# Reshaping a minibinder for a ubiquinone biosynthesis O-methyltransferase

The target, ubiquinone biosynthesis O-methyltransferase from Pseudomonadota: MVHEPDNKDQRSFYDAAYGTAGFGAQRLFPNEELCRFMGRNFFPVAQETRGTVKILETGCGSGANLWMIAKQGFDAYGIDLSAEGIALCKAMLDHYETKATLNVGDMTQTGYAADYFDAVVDVFSSNCLTRNDGAHFLAEVARILKPGGKFFSYFPSKSSDTWTKPNHPDPDFKQRLDEDTLNGLHRIDGPFQGNNYAFRFLDPDGYDAMLEAAGLKTTHCELSGRTYRGREEYFEFLVIEASKP

The starting 66-residue minibinder: SRSDRIDKDLREMFKAALGPAFDEFLKVVDEYEGPELAAAIKEVLVDNGFDDDEAEAFVRFFSSSR

Co-folded model of the target and the binder:
């Protein structure tokens, strides 16, 4: 039996995780590479003008990244498919005594006007889209970014053991759905244990090509990797920054 | 000092996260090392109103970041 992932499968997994675990199941603090991206591009902006800088996090989840963006004084926006995730995000923002504009919605079709955001940030979220939907996402990013606007992505690398040696116990989830996408993935522990949705990986050249096709220009690319389980597993991320010409 | 070597962008995030506990956190980073540092950071956070789970999560985050 072949399991075919879709947005409903992803939504069901995240809704269940947020609904049963609350804050205890998610990250409480922002991604460090996102903090460095903010430092390079936005922390130099004078405090009194930060409120005019519009920054969207796509796939904002429970708000571990978004609260930091908002707390730093930026006009923060978050979008996520999970209503339960958005409810937790509101609670996270309240905890840090800050606010953002939150929407339950699809990152490939956000509903925002063209040329609206100074930045769009994707922290380990758009990898849940297949290659085609990922292309639609990047086209949407390009549309809603202002000229000169910045895109940040923290994204799984094809150098990860999960990509090179997929070992999901159910054969239906070990299939490659397209040249970048596994049908699901299995990890013995850590995040995404028992994952049953599409999981996409790229290498630097592959991500650069998708960005170029959407009209975005890669301006920064680094690799961030670590080992797990006593060096039995290696997992790597691409750290990508791009701009809209 | 060791607290001066914290990445400048992470330092801004730690300041936002810790609020009034931030200055004491910096003193602890300068004063302690190794396993004693982790314990001292947790104590600062708990003494400043963070619950045990939050304090433990912060310690793990700080230890894994540069």
């Amino acid at each position: 039996m072949v399991h075919e992932p879709d947005n409903k499968d992803q939504r069901s997994f995240y809704d269940a995780a947020y609904g049963t675990a609350g804050f205890g199941a998610q990250r409480l603090f922002p991604n460090e590479e996102l903090c460095r991206f903010m430092g390079r591009n936005f922390f130099p902006v004078a405090q009194e003008t930060r409120g005019t800088v519009k920054i969207l996090e796509t796939g904002c989840g429970s708000g571990a990244n978004l609260w930091m963006i908002a707390k730093q004084g930026f006009d923060a926006y978050g979008i996520d498919l999970s209503a339960e995730g958005i409810a937790l995000c509101k609670a996270m923002l309240d905890h840090y005594e800050t606010k953002a504009t939150l929407n339950v919605g699809d990152m490939t079709q956000t509903g925002y006007a063209a040329d609206y955001f100074d930045a769009v940030v994707d922290v380990f979220s758009s990898n849940c889209l297949t290659r085609n939907d990922g292309a639609h996402f990047l086209a949407e990013v390009a549309r809603i970014l202002k000229p000169g606007g910045k895109f940040f992505s923290y994204f799984p690398s094809k150098s990860s053991d999960t990509w090179t040696k997929p070992n999901h116990p159910d054969p239906d989830f070990k299939q490659r759905l397209d040249e970048d996408t596994l049908n699901g993935l299995h990890r013995i522990d850590g995040p995404f244990q028992g994952n049953n949705y599409a999981f996409r990986f790229l290498d630097p050249d592959g991500y650069d090509a998708m960005l170029e096709a959407a009209g975005l220009k890669t301006t920064h690319c680094e690799l961030s990797g670590r080992t797990y389980r006593g060096r039995e597993e290696y997992f790597e991320f691409l750290v990508i920054e791009a701009s809209k010409p | 000092s060791r607290s001066d070597r914290i990445d400048k962008d992470l330092r801004e995030m730690f300041k936002a996260a810790l609020g009034p506990a931030f200055d004491e956190f910096l003193k602890v980073v300068d004063e302690y090392e190794g396993p004693e540092l982790a314990a001292a950071i947790k104590e600062v956070l708990v003494d400043n109103g963070f619950d045990d789970d939050e304090a433990e999560a912060f310690v793990r985050f700080f230890s894994s970041s540069r």

The site combined a hydrophobic patch on the target (F29, P30, C35, F43, W67, M68) with polar neighbors such as E32, R36 and Q72. The binder met it with its N-terminal loop, helix 1 and helix 4. All structures and outcomes here were computed rather than measured, and real binding may differ.

## The N-terminal loop and its neighbors

Round 1 tested D9→N/A17→W/R66→S. In the binder, loop residue D9 lay against target R36, A17 in helix 1 touched target W67, and R66 had no stable partner. The variant ranked far lower and could not be placed reliably. Tryptophan may have crowded the interface, but its effect was not separable.

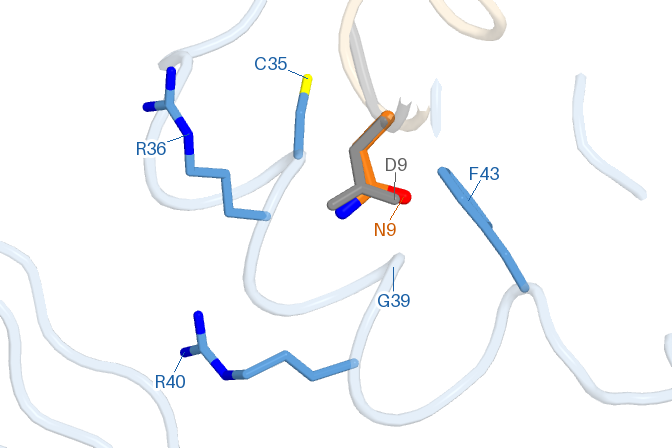
D9→N near target C35, R36, G39 and F43, with the old side chain gray, the new one orange and target residues blue. In every panel, a dashed line is a polar contact in that particular model; a bond that most other predictions lack is treated as absent in the text.

Round 2 combined L10→F, where leucine contacted target E32 and C35, with D51→E, in a loop without lasting target contact. Predicted affinity was much lower. The binder shifted, F10 kept only C35, and binder M13 traded target P30 for F43. The ring may have fitted poorly in these surroundings.

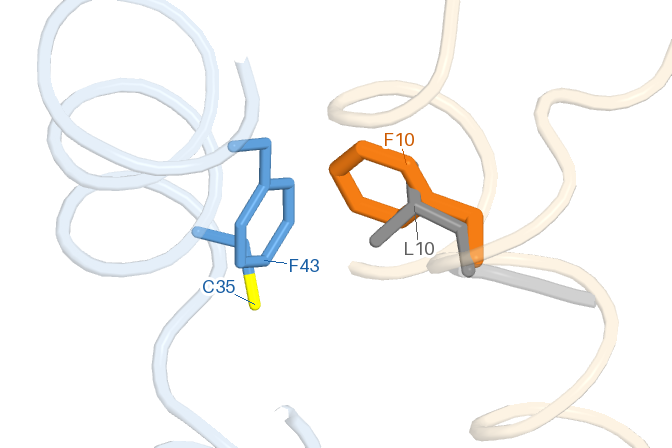
L10→F beside target C35 and F43.

In round 3, K8→P replaced a loop lysine that had no regular partner on the target. The calculation strongly disfavored it. Proline found no partner either, and binder A16 gained target W67, so contacts did not explain the loss. Proline may have restricted the loop's backbone unfavorably.

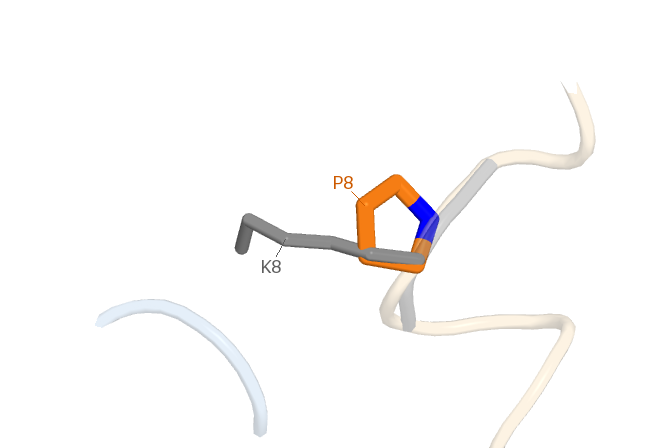
K8→P, with no target residue close enough to draw.

## Helices 1 and 4 on the hydrophobic patch

Round 4 made F61→L/S65→H in helix 4, where F61 rested on target F29 and S65 grazed target E32. The pair was predicted to be highly deleterious, leaving no dependable binding mode. Losing the aromatic contact was one plausible cause.

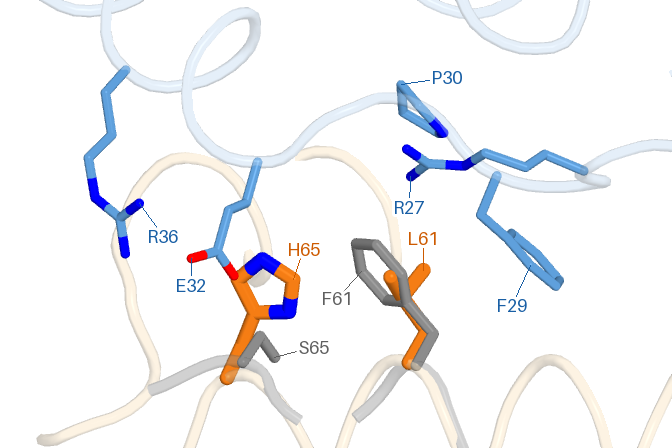
F61→L/S65→H near target F29, P30, E32 and R36.

Round 5 introduced M13→V/A57→Q. M13 in helix 1 reached target P30, C35, W67 and M68, while A57 in helix 4 only brushed target L28 and F29. The variant ranked far higher, and both substitutions were kept.

V13 sat against C35, F43 and M68. Q57 lay along L28 and F29 and hydrogen-bonded to the backbone of target Q26 and L28. Binder F61 also gained P30, and binder D9 moved from R36 to F43. Compact valine may have let the helices settle while glutamine's amide anchored an exposed backbone, but neither could be credited separately.

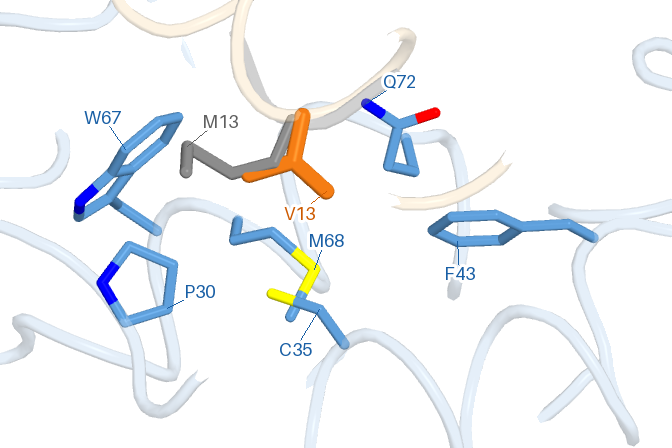
M13→V among target P30, C35, F43, W67 and M68.

Round 6 tried D9→Q/E12→K/V13→M. D9 now touched target G39 and F43, E12 in helix 1 skimmed target Q72, and V13 occupied the hydrophobic patch. Predicted affinity fell sharply, and the complex became uncertain. This fitted a preference for valine at 13, although the changes of charge could also have been responsible.

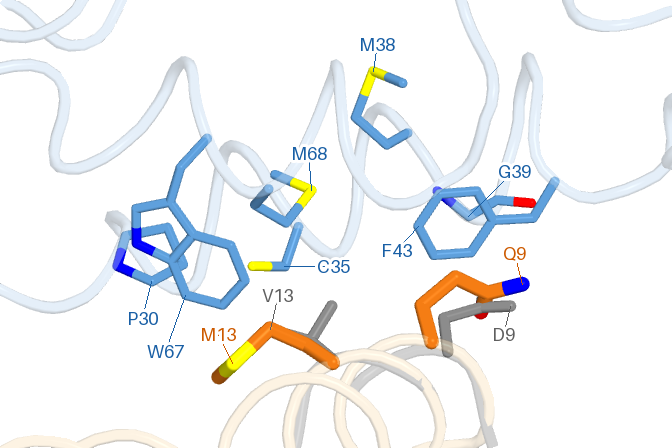
V13→M and D9→Q near target C35, G39, F43 and M68.

Round 7 made the single substitution A16→D in helix 1, where alanine lay just within reach of target W67, K71, Q72 and Y96. It was predicted to boost binding and joined the best design so far. Aspartate rested against W67 and K71 and hydrogen-bonded to Q72. Its carboxylate probably suited this polar rim, with lysine's positive charge nearby.

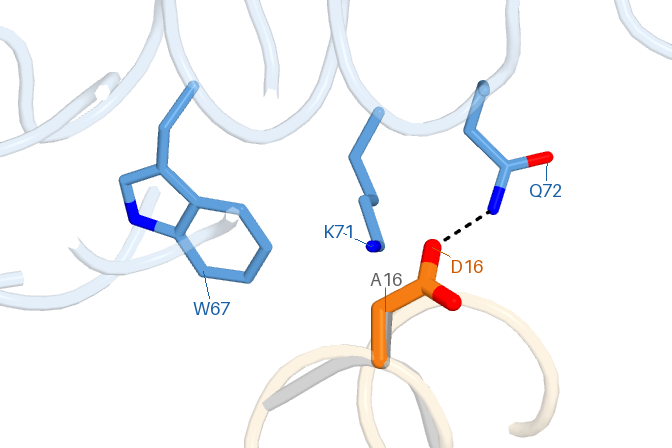
A16→D beside target W67, K71 and Q72.

Round 8 combined D9→Y/L10→Y/F61→K. D9 contacted target G39 and F43, L10 touched C35, and F61 spanned F29, P30, E32 and C35. The calculation heavily disfavored the set and gave no trustworthy placement. Burying lysine's charge would likely be costly, and the tyrosines may have crowded the loop.

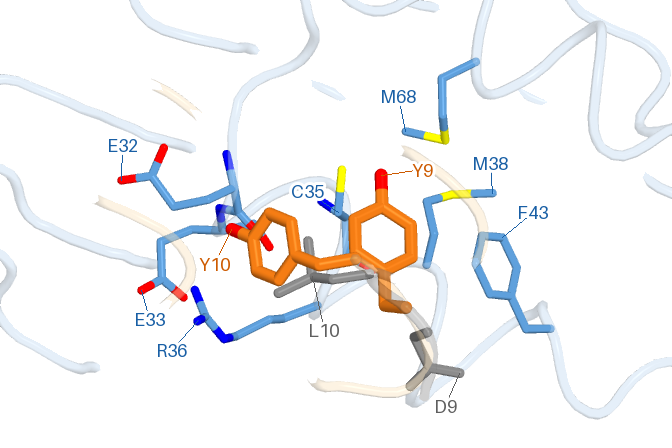
D9→Y and L10→Y near target E32, C35, R36 and F43.

Round 9 tested A17→E/F58→Y/F61→Q. All three original residues touched target F29, with A17 also meeting W67 and F61 reaching P30, E32 and C35. The variant ranked much lower, with its position unresolved. Each substitution added polarity around F29, which presumably favored nonpolar neighbors.

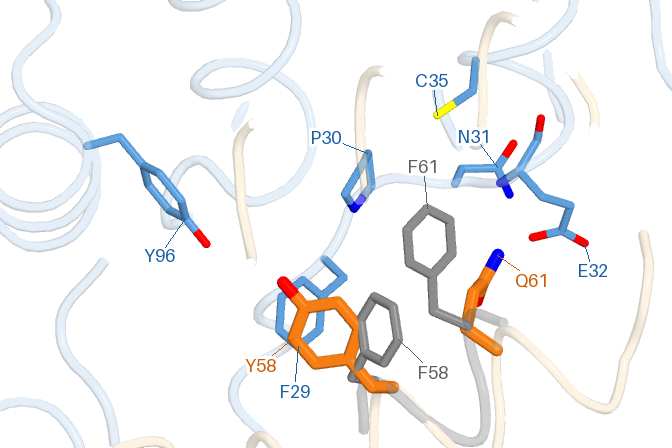
F61→Q and F58→Y near target F29, P30, C35 and Y96.

## The center and edges of the interface

Round 10 paired E12→P, at a residue in marginal contact with target Q72, with F61→L, at the ring covering target F29, P30, E32 and C35. The pair was predicted to be neutral and was not kept. L61 retained only E32, but P12 met target F43, and binder D7 formed a salt bridge with target R36. Gains and losses may have canceled.

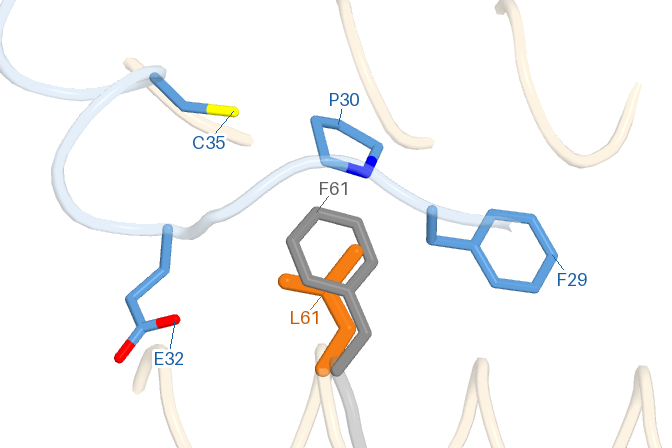
F61→L near target F29, P30, E32 and C35.

Round 11 made D9→G/G49→K/D51→E, all in loops. Only D9 had steady partners, target G39 and F43. The ranking was essentially unchanged, so the set was dropped. G9 made just glancing contact, and K49 and E51 stayed free. A salt bridge from binder D7 to target R36 may have compensated, or D9's side chain may have mattered little.

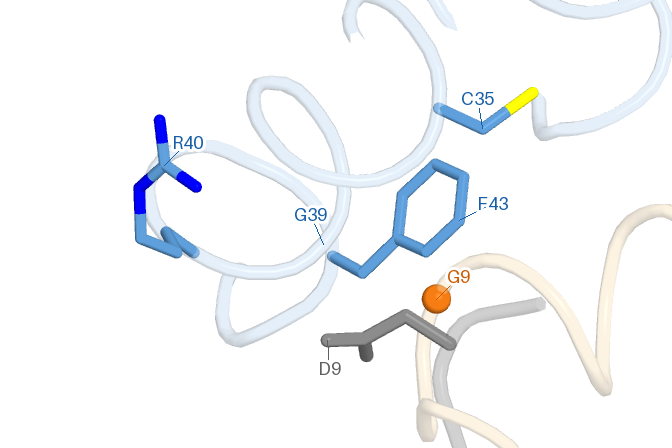
D9→G near target C35, G39, R40 and F43.

Round 12 tested F61→L alone, replacing the ring that lay across target F29, P30, E32 and C35. It was predicted to diminish binding greatly. Leucine kept F29 and E32 but lost P30 and C35, suggesting that hydrophobicity was insufficient without the ring's breadth. The contrast with round 10 implied that P12 had offset this loss.

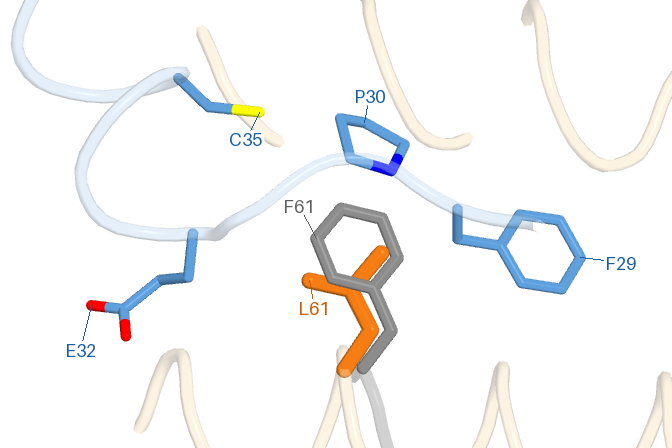
F61→L beside target F29, P30, E32 and C35.

In round 13, D53→L changed a helix 4 residue that grazed target L28. Predicted affinity stayed about level, and the aspartate was retained. Leucine made no persistent contact, so its hydrophobic surface apparently went unused.

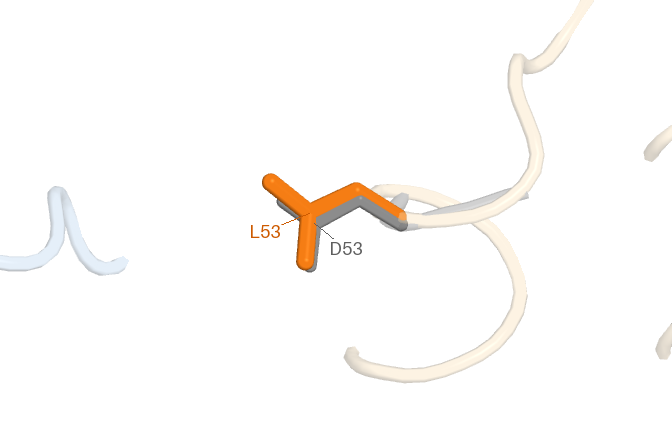
D53→L, with no target residue near enough to show.

Round 14 combined A17→F, where alanine touched target F29 and W67, with E43→A, at a binder helix 3 residue without a stable partner. The variant ranked far lower. F17 kept both neighbors and added target Y96, but binder V13 lost target F43, F61 lost C35, and S65 lost its backbone hydrogen bond to R36. The ring may have wedged the surfaces apart, though E43→A could have contributed.

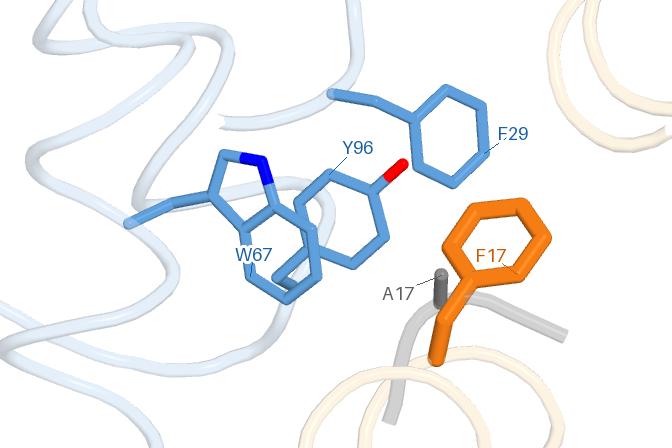
A17→F among target F29, W67 and Y96.

Round 15 introduced L10→M/A17→N/F61→H. L10 touched target C35, A17 met F29 and W67, and F61 covered F29, P30, E32 and C35. The combination was predicted to be severely deleterious, and no convincing complex emerged. Asparagine and histidine probably matched the nonpolar surface poorly.

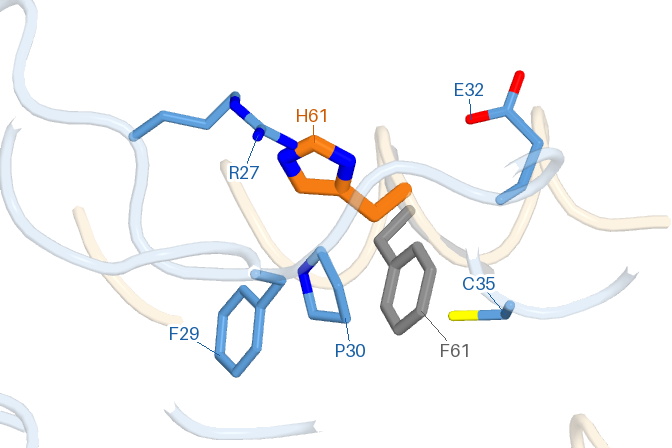
F61→H near target F29, P30, E32 and C35.

Round 16 tried D9→S/A17→T, replacing the aspartate against target G39 and F43 and the alanine against F29 and W67. Predicted affinity was far lower. S9 kept only F43, and T17 only F29. Since removing D9's side chain had been tolerated in round 11, threonine's added bulk was the likelier cause.

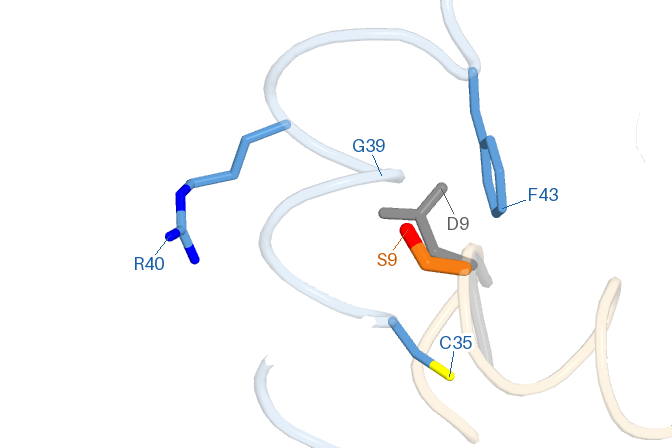
D9→S near target C35, G39, R40 and F43.

## The loops and the starts of the helices

Round 17 joined D51→E, which lacked a steady partner, to D53→L, at the fringe of target L28. The calculation had no clear preference, and neither was kept. L53 now reached target Y18 and binder E54 gained target F29, while E51 remained free. These peripheral contacts seemingly added little.

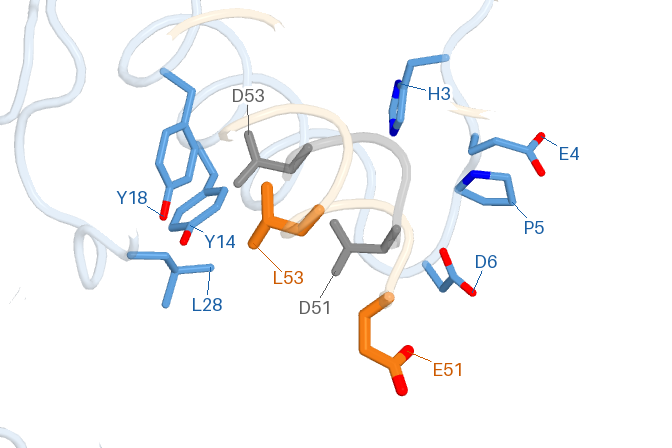
D53→L/D51→E near target Y14, Y18 and L28.

Round 18 combined L10→F/E12→P/D51→E. L10 rested on target C35, E12 skimmed Q72, and D51 had no regular contact. The variant ranked higher, and all three substitutions were retained.

F10 spread across target E32, C35 and R36, while E51 only brushed R11. P12 lay against F43 and hydrogen-bonded through its backbone to Q72, and binder S64 gained a backbone hydrogen bond with R36. Proline often suits a helix's first turn and may have helped position the loop. L10→F/D51→E had been strongly disfavored in round 2, so its effect evidently depended on P12, the substitutions kept since, or both.

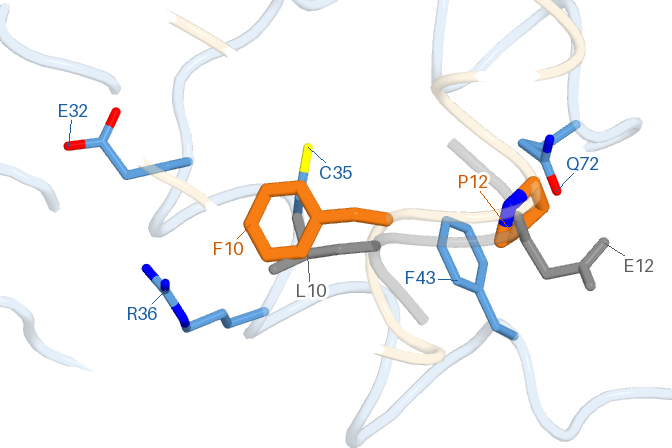
L10→F and E12→P near target E32, C35, R36, F43 and Q72.

## The resulting interface

The round 18 design was the best overall, ranking far above the start with a confidently predicted interface. It carried L10→F/E12→P/M13→V/A16→D/D51→E/A57→Q.

Its sequence: SRSDRIDKDFRPVFKDALGPAFDEFLKVVDEYEGPELAAAIKEVLVDNGFEDDEAEQFVRFFSSSR

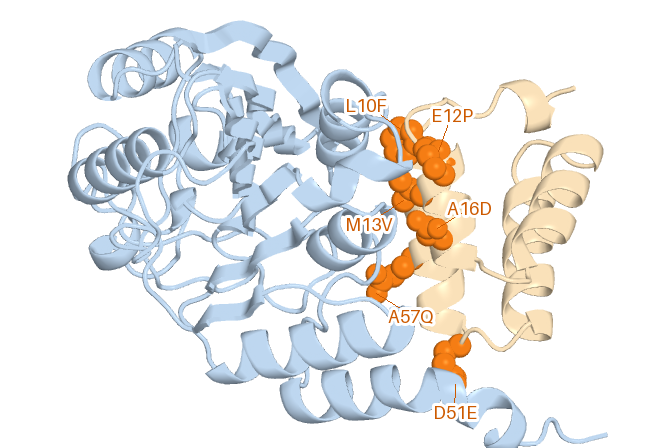
The whole final complex, with the target pale blue, the binder pale orange and side chains that differ from the start as orange spheres.

The predictions favored a closely fitted nonpolar center. Binder position 61 needed phenylalanine's breadth across target F29, P30 and C35, with F58 also resting on F29. Compact valine suited position 13, against P30, C35, F43 and M68. Position 17 appeared to need alanine: every variant with a larger residue there ranked far lower, though each carried other substitutions.

At the rim, the calculation favored aspartate at 16, beside target K71 and Q72, and, together with V13, glutamine at 57 to hydrogen-bond to the L28 backbone. Proline at 12 suited target F43, while phenylalanine at 10 was favored only alongside it in the later design.

The predictions argued against leucine or polar residues at 61, bulk at 17 and proline at 8, and showed little to gain from the peripheral substitutions tried at 49, 51 and 53.